User: The target is the Holliday junction resolvase RuvX from Actinomycetes.

Target sequence: MSGFRRGVRLGIDVGKARVGVSRCDPDGMLAVPVETVPRSDSSIERIAELAREWEPLEFVVGLPVNMRGEETPATTDAREFAAQLGRRRGVPVRMVDERLST

Starting binder: MKKNKDGKLIKRVELKDILGKSTLDIMKKIAKALKKLKKEAEKKNLKGIIEVEFPDGEIYSMRIEEDSILSNMKFHMRLWNKIEEIKKEQ

Structure prediction before any mutation:
């Protein structure tokens, strides 16, 4: 495993009504909100526009499992959203379990 | 910066005056503390924990790890939202 790859990341928080977009600086030191995108057939296109602006190394999409690590309908929705996002070639998509240490 | 009983470095950031500062400035303070923790942990070959204490007494924490950029992004958004929640309640 090599060292850290410098580059912007865009974080994607998939919800039923809205998709939250955040940006992390190239050194991984600070993440800030970018935009709350309405959930629609146009959401992927709007995120692509944001990617053209920020030129991220990757999208980071949260997987909303429940507290026991079990998949829910929200998990399936996030996976499908990530798959659609990934079909737009050029920016890799990484999925991350949303559970944090308590 | 202290070690806990398990030999991990702990960095505690106490946020006492949120209302007089921009959220971005508060987050920059936290990011600087995290950077120092990561550097010290690397030098000593130890793991580390950052703890952020809010004025209401809640403490949000995260373990640092080599490939933790993705966990950091989620942690930062949780902190941002908590800060904004406190400001909104005033």
């Amino acid at each position: 495993m090599s060292g850290f790859r410098r580059g912007v990341r865009l974080g994607i928080d998939v919800g039923k009504a809205r998709v939250g977009v955040s940006r992390c600086d190239p050194d991984g030191m600070l993440a800030v909100p970018v935009e709350t995108v309405p959930r629609s057939d146009s959401s992927i296109e709007r995120i692509a526009e944001l990617a053209r602006e920020w030129e991220p190394l990757e999208f980071v999409v949260g997987l909303p499992v429940n507290m026991r690590g079990e998949e829910t309908p929200a998990t399936t929705d996030a996976r499908e959203f990530a798959a659609q996002l990934g079909r737009r070639r050029g920016v890799p998509v990484r999925m991350v379990d949303e559970r944090l240490s308590t | 910066m202290k070690k806990n009983k398990d030999g991990k470095l702990i960095k505690r950031v106490e946020l006492k005056d949120i209302l007089g500062k921009s959220t971005l400035d508060i987050m920059k303070k936290i990011a600087k503390a995290l950077k120092k923790l990561k550097k010290e942990a690397e030098k000593k070959n130890l793991k580390g924990i950052i703890e952020v204490e809010f004025p209401d007494g809640e403490i949000y924490s995260m373990r640092i790890e080599e490939d933790s950029i993705l966990s950091n992004m989620k942690f930062h958004m949780r902190l941002w939202n908590k800060i904004e929640e406190i400001k909104k309640e005033q």

All structures and outcomes here are computed predictions rather than measurements.

Is tryptophan in place of the binder's Ser68 a favourable change?

Reply: Yes, it is predicted to be favourable. Ser68, on the second helix, has no steady contact, whereas tryptophan packs against Met29 in a target loop, probably shielding that greasy side chain. The binder's Asp67 and Lys74 also gain salt bridges to the target's Arg94 and Glu98, though Lys74 loses a backbone hydrogen bond. This becomes the best design so far.

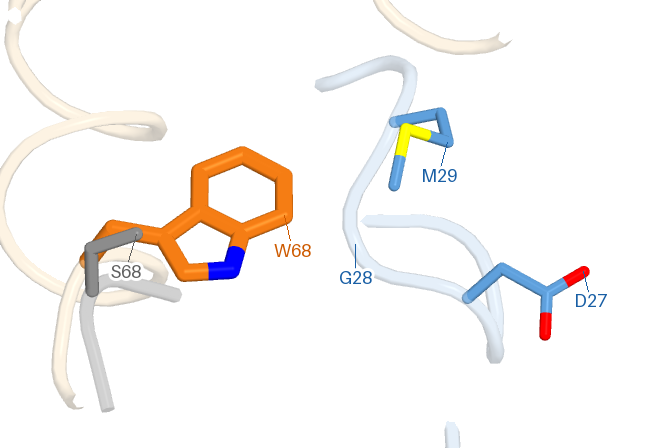
Tryptophan in place of Ser68 near Met29, with old side chains gray, new ones orange and target residues blue. In every panel, a dashed line is a polar contact in that particular model; some don't hold up in repeat predictions, and the text doesn't count them.

User: Might phenylalanine in place of Leu24, with tyrosine in place of Trp80, bind more poorly?

Reply: Yes, far poorer binding is expected. On the first helix, phenylalanine presses on the target's Leu30 and Val32, which leucine only grazes. On the second, tyrosine keeps the target's Pro33 but loses Val32. Crowding or lost coverage could be responsible, and both swaps are dropped.

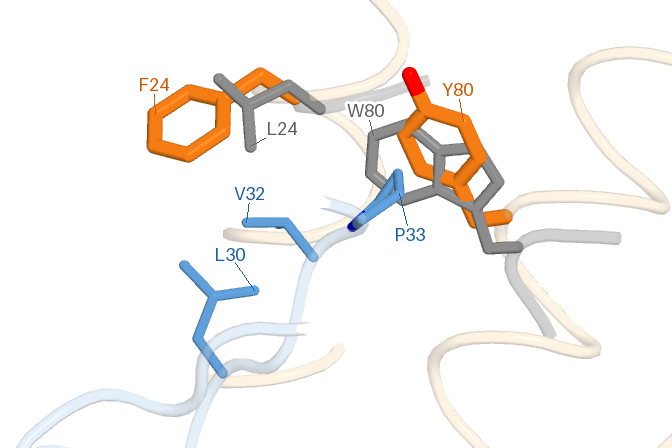
Phenylalanine in place of Leu24 and tyrosine in place of Trp80, with target Leu30, Val32 and Pro33.

User: Up, down or flat: how does tyrosine in place of Leu70 affect binding?

Reply: Flat, as predicted. Tyrosine keeps this second-helix position against the target's Val60, Arg94 and Val96, adding hydrogen bonds to Glu58 and Arg94. Losing the binder's Asp67 salt bridge and a backbone hydrogen bond from His76 may cancel the gain. Leucine stays.

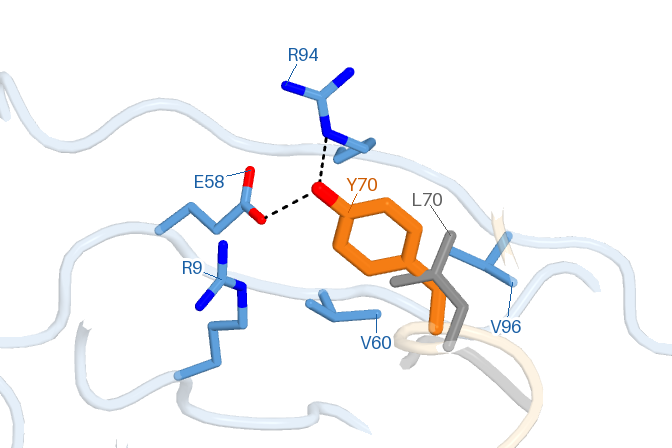
Tyrosine in place of Leu70, near target Glu58, Val60, Arg94 and Val96.

User: Is leucine in place of Lys35 favourable?

Reply: No, it is predicted to be unfavourable. Either residue reaches the target's Met29 from the first helix, but the binder's Lys38 now loses its contact there. Extra greasiness apparently brings no benefit, so lysine stays.

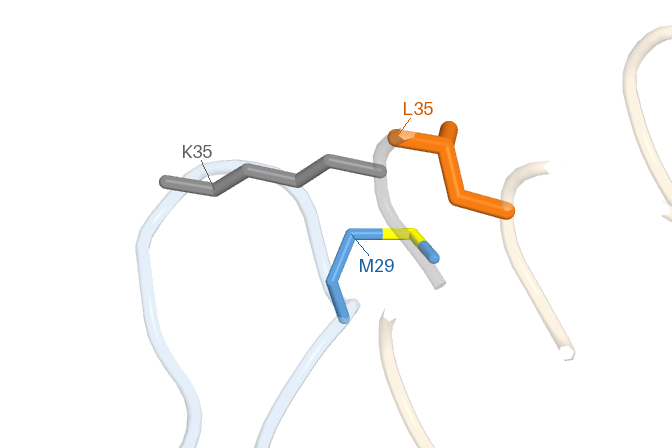
Leucine in place of Lys35, beside target Met29.

User: Might arginine in place of Lys74 weaken binding?

Reply: Yes, weaker binding is expected. Arginine still touches the target's Glu98 but lacks lysine's salt bridge. The charge is unchanged, so the shorter lysine probably positions it better and is kept.

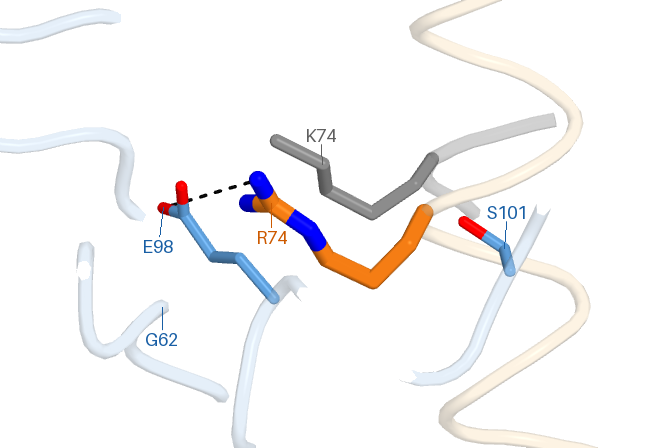
Arginine in place of Lys74, near target Glu98 and Ser101.

User: Up, down or flat for leucine in place of the binder's Ala31?

Reply: Sharply down, in the prediction. Alanine on the first helix sits against the target's Leu30, and leucine touches Met29 as well. The extra bulk may crowd this loop, so the swap is dropped.

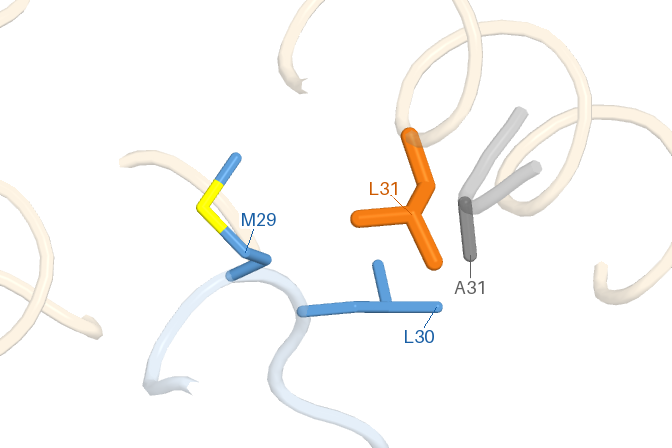
Leucine in place of Ala31, beside target Met29 and Leu30.

User: Is tyrosine in place of that same Ala31 favourable?

Reply: No, it is predicted to be strongly unfavourable. Tyrosine also reaches the target's Met29 and Leu30, while the binder's His76 loses its hydrogen bond to the backbone of the target's Ala31. Space again appears tight, and alanine stays.

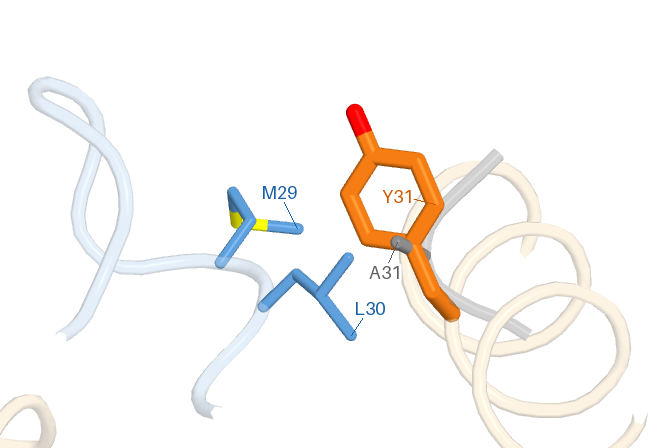
Tyrosine in place of Ala31, beside target Met29 and Leu30.

User: Might serine in place of Ala31, with tyrosine in place of Trp80, bind more poorly?

Reply: Yes, poorer binding is expected. Serine keeps the target's Leu30 and adds a hydrogen bond to Met29's backbone, but tyrosine again loses Val32. That recurring loss casts suspicion on tyrosine without isolating its effect. Neither swap is kept.

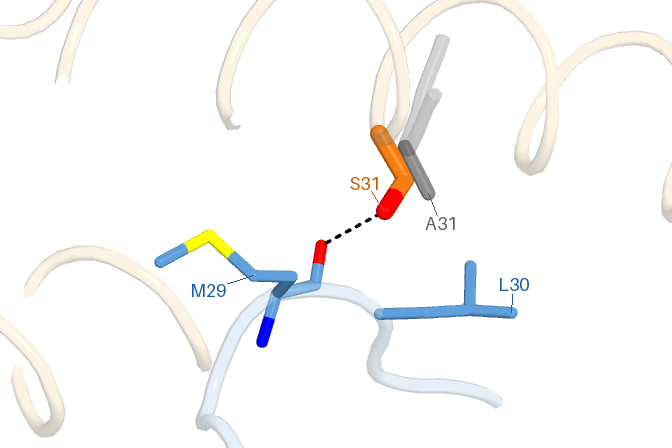
Serine in place of Ala31, beside target Met29 and Leu30.

User: Up, down or flat for glutamate in place of Lys39?

Reply: The prediction is flat. Neither side chain makes steady target contact from this first-helix position, which probably explains why reversing the charge matters so little. Lysine stays.

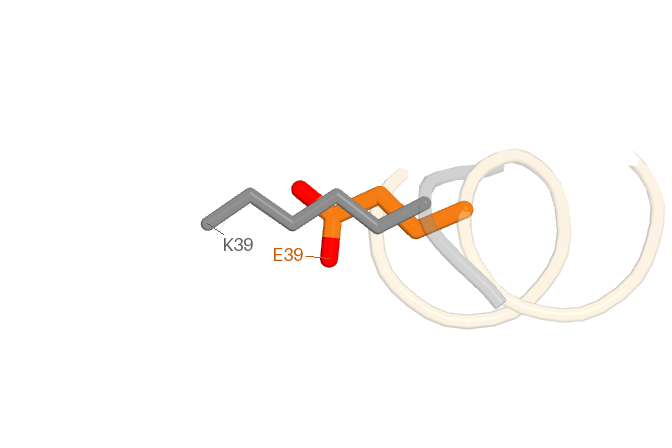
Glutamate in place of Lys39, with no target residue close enough to draw.

User: Is leucine in place of Ile69 favourable?

Reply: It is predicted to be neutral. Both pack from the second helix against the target's Phe4 and Gly28, and leucine adds Arg9. These similarly sized hydrophobic residues seem interchangeable here, so isoleucine remains.

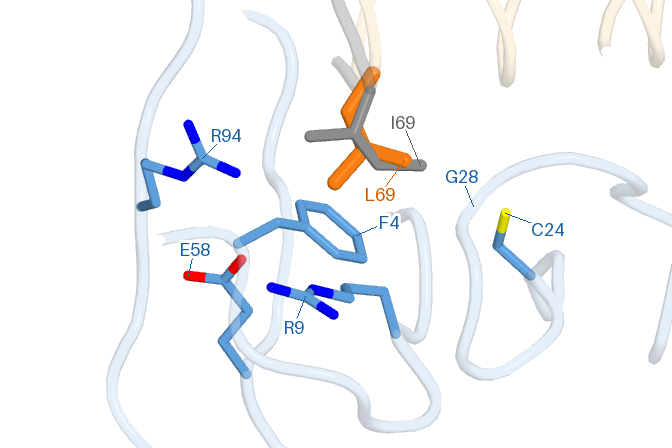
Leucine in place of Ile69, near target Phe4, Arg9 and Gly28.

User: Might glutamine in place of His76 weaken binding?

Reply: No, it should bind better, according to the prediction. Both residues, on the second helix, hydrogen-bond to the backbone of the target's Met29 and Ala31 and pack against Leu30 and Ala31. The binder's Met73 trades the target's Ala31 for Arg23. These contacts don't clearly explain the gain, though a flexible amide may bond with better geometry. This is now the best design so far.

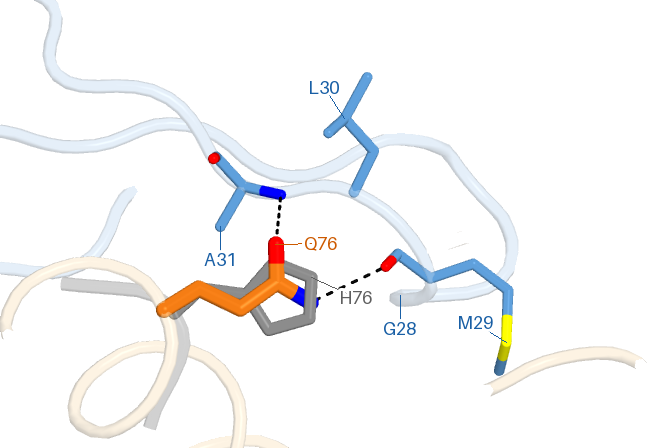
Glutamine in place of His76, beside target Met29, Leu30 and Ala31.

User: Up, down or flat for valine in place of Gln76?

Reply: Far down in the prediction, with no reliable placement of the binder on the target. Valine's short, nonpolar side chain cannot supply glutamine's hydrogen bonds, which suggests that they anchor the interface. Glutamine stays.

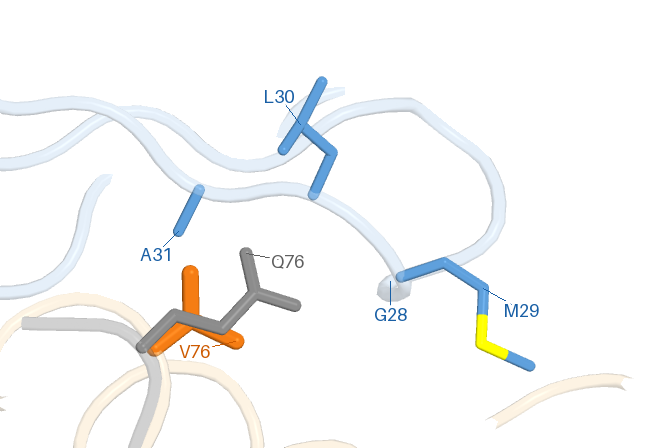
Valine in place of Gln76, with target Met29, Leu30 and Ala31.

User: Is arginine in place of Lys38, with methionine in place of Ser71, favourable?

Reply: No, the pair is predicted to be unfavourable. Methionine reaches the target's Val96 and Leu100, where serine has no steady contact, but arginine only brushes the Met29 that lysine packs against. The binder's Ala31 and Trp68 also lose contacts with that loop, whose loosening may outweigh the gain. Both swaps are dropped.

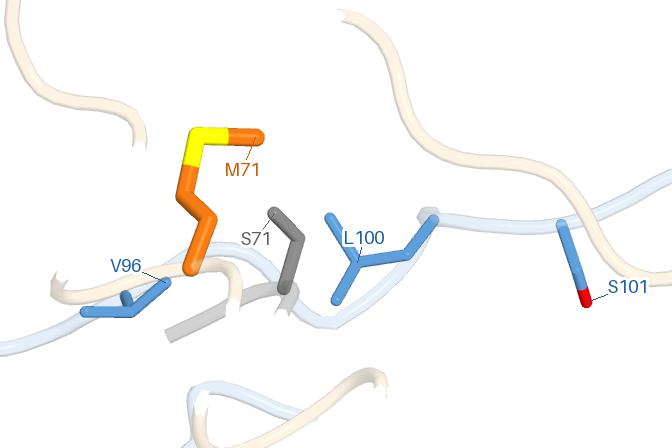
Methionine in place of Ser71, near target Val96, Leu100 and Ser101.

User: Might tryptophan in place of Leu70, with phenylalanine in place of Met73, bind more poorly?

Reply: No, better binding is expected. Tryptophan keeps the target's Val60 and Val96 and extends to Gly11, Ile12, Asp13, Gly62 and Glu98. Phenylalanine retains methionine's contacts along target residues Arg9 to Gly11 and Ser22 to Cys24, adding Ala31 and Val60. Broad rings plausibly fill the space over these strands, where glycines leave room, though neither swap can take the credit alone.

The binder's Lys35 also gains a salt bridge to the target's Asp27, and Asn72 a hydrogen bond to Met29's backbone. The pair joins the best design so far.

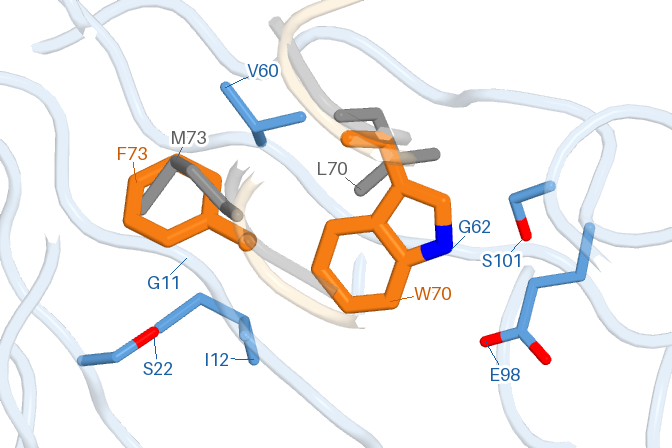
Tryptophan in place of Leu70 and phenylalanine in place of Met73, near target Gly11, Ser22, Val60 and Gly62.

User: Up, down or flat for aspartate in place of Leu24, with lysine in place of Met27?

Reply: Steeply down, as modelled. Both original first-helix residues lightly touch the target around Leu30. Aspartate loses contact, while lysine packs on Leu30 and hydrogen-bonds to the backbone of the target's Ala31. The binder's Lys74 switches its salt bridge from Glu98 to the target's Asp13. Charges may suit this hydrophobic patch poorly, and neither swap is kept.

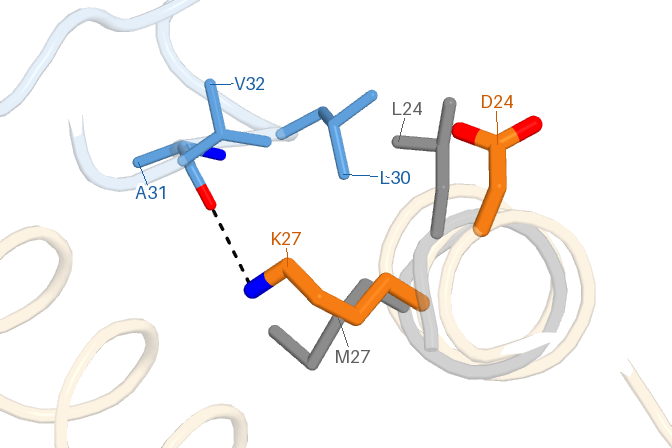
Aspartate in place of Leu24 and lysine in place of Met27, near target Leu30, Ala31 and Val32.

User: Is asparagine in place of Lys28, with phenylalanine in place of Leu34, favourable?

Reply: The predicted effect is neutral. Like the first-helix residues they replace, asparagine skims the target's Leu30 and phenylalanine rests on Met29. The binder's Ile69 gains the target's Phe4, perhaps offsetting the loss of Lys35's salt bridge and Lys38's packing. The pair is not adopted.

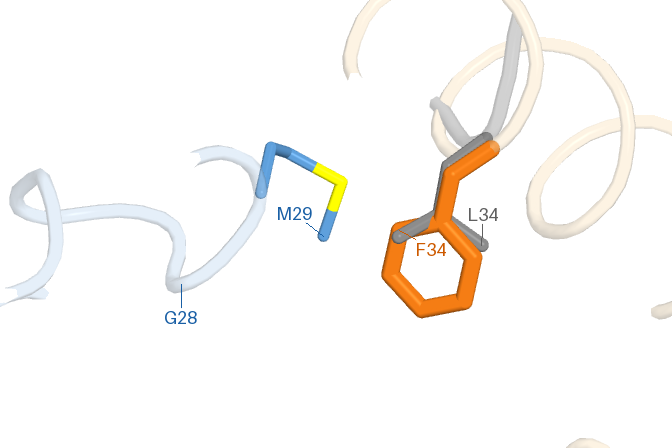
Phenylalanine in place of Leu34, beside target Gly28 and Met29.

User: Might leucine in place of Ser71, with glutamine in place of Asn72, weaken binding?

Reply: Yes, much weaker binding is expected. Leucine packs on the target's Leu100, whereas serine just grazes Ser101. Glutamine keeps asparagine's backbone hydrogen bond to the target's Gly28 but loses the one to Met29. The binder's Lys35 loses its salt bridge and Trp68 and Trp70 lose some packing, suggesting that the longer side chains unsettle the fit. Both are dropped.

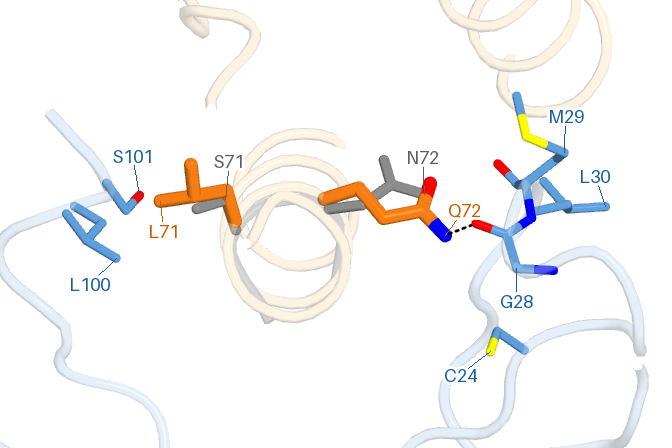
Leucine in place of Ser71 and glutamine in place of Asn72, near target Gly28, Met29 and Leu100.

User: Up, down or flat for methionine in place of Lys28?

Reply: Flat, by prediction. Either residue only skims the target's Leu30, so this position seems peripheral. Lysine stays.

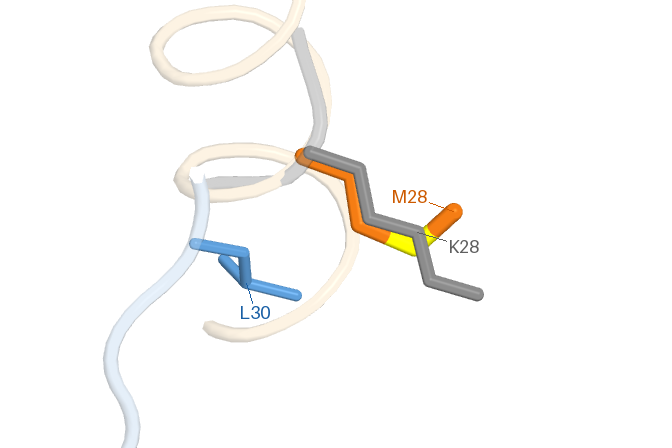
Methionine in place of Lys28, near target Leu30.

User: Which design is best overall, and what does this target want?

Reply: The best carries Trp68, Trp70, Phe73 and Gln76. It is predicted to bind far better than the starting binder, with a confidently modelled interface.

Final sequence: MKKNKDGKLIKRVELKDILGKSTLDIMKKIAKALKKLKKEAEKKNLKGIIEVEFPDGEIYSMRIEEDWIWSNFKFQMRLWNKIEEIKKEQ

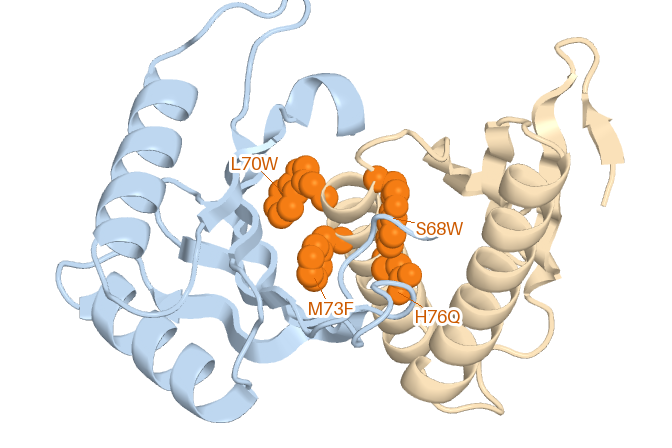
The final complex, with the target pale blue, the binder pale orange and changed side chains as orange spheres.

The predictions favour a second helix that lays large hydrophobic residues on the target: Trp70 and Phe73 together over the strands, Trp68 on the Met29 loop, and Met77 and Trp80 against Val32 and Pro33. They also favour polar side chains that reach the loop's backbone, namely the binder's Asn72 and especially Gln76. The binder's Lys35, Asp67 and Lys74 pair with the target's Asp27, Arg94 and Glu98 respectively, while a small alanine at binder position 31 fits against the target's Leu30.

In the binder, the predictions argue against bulk at 31, leucine at 35, arginine at 74 and valine at 76. Charges at 24 and 27, longer residues at 71 and tyrosine at 80 also warrant caution, though each appears only in paired swaps.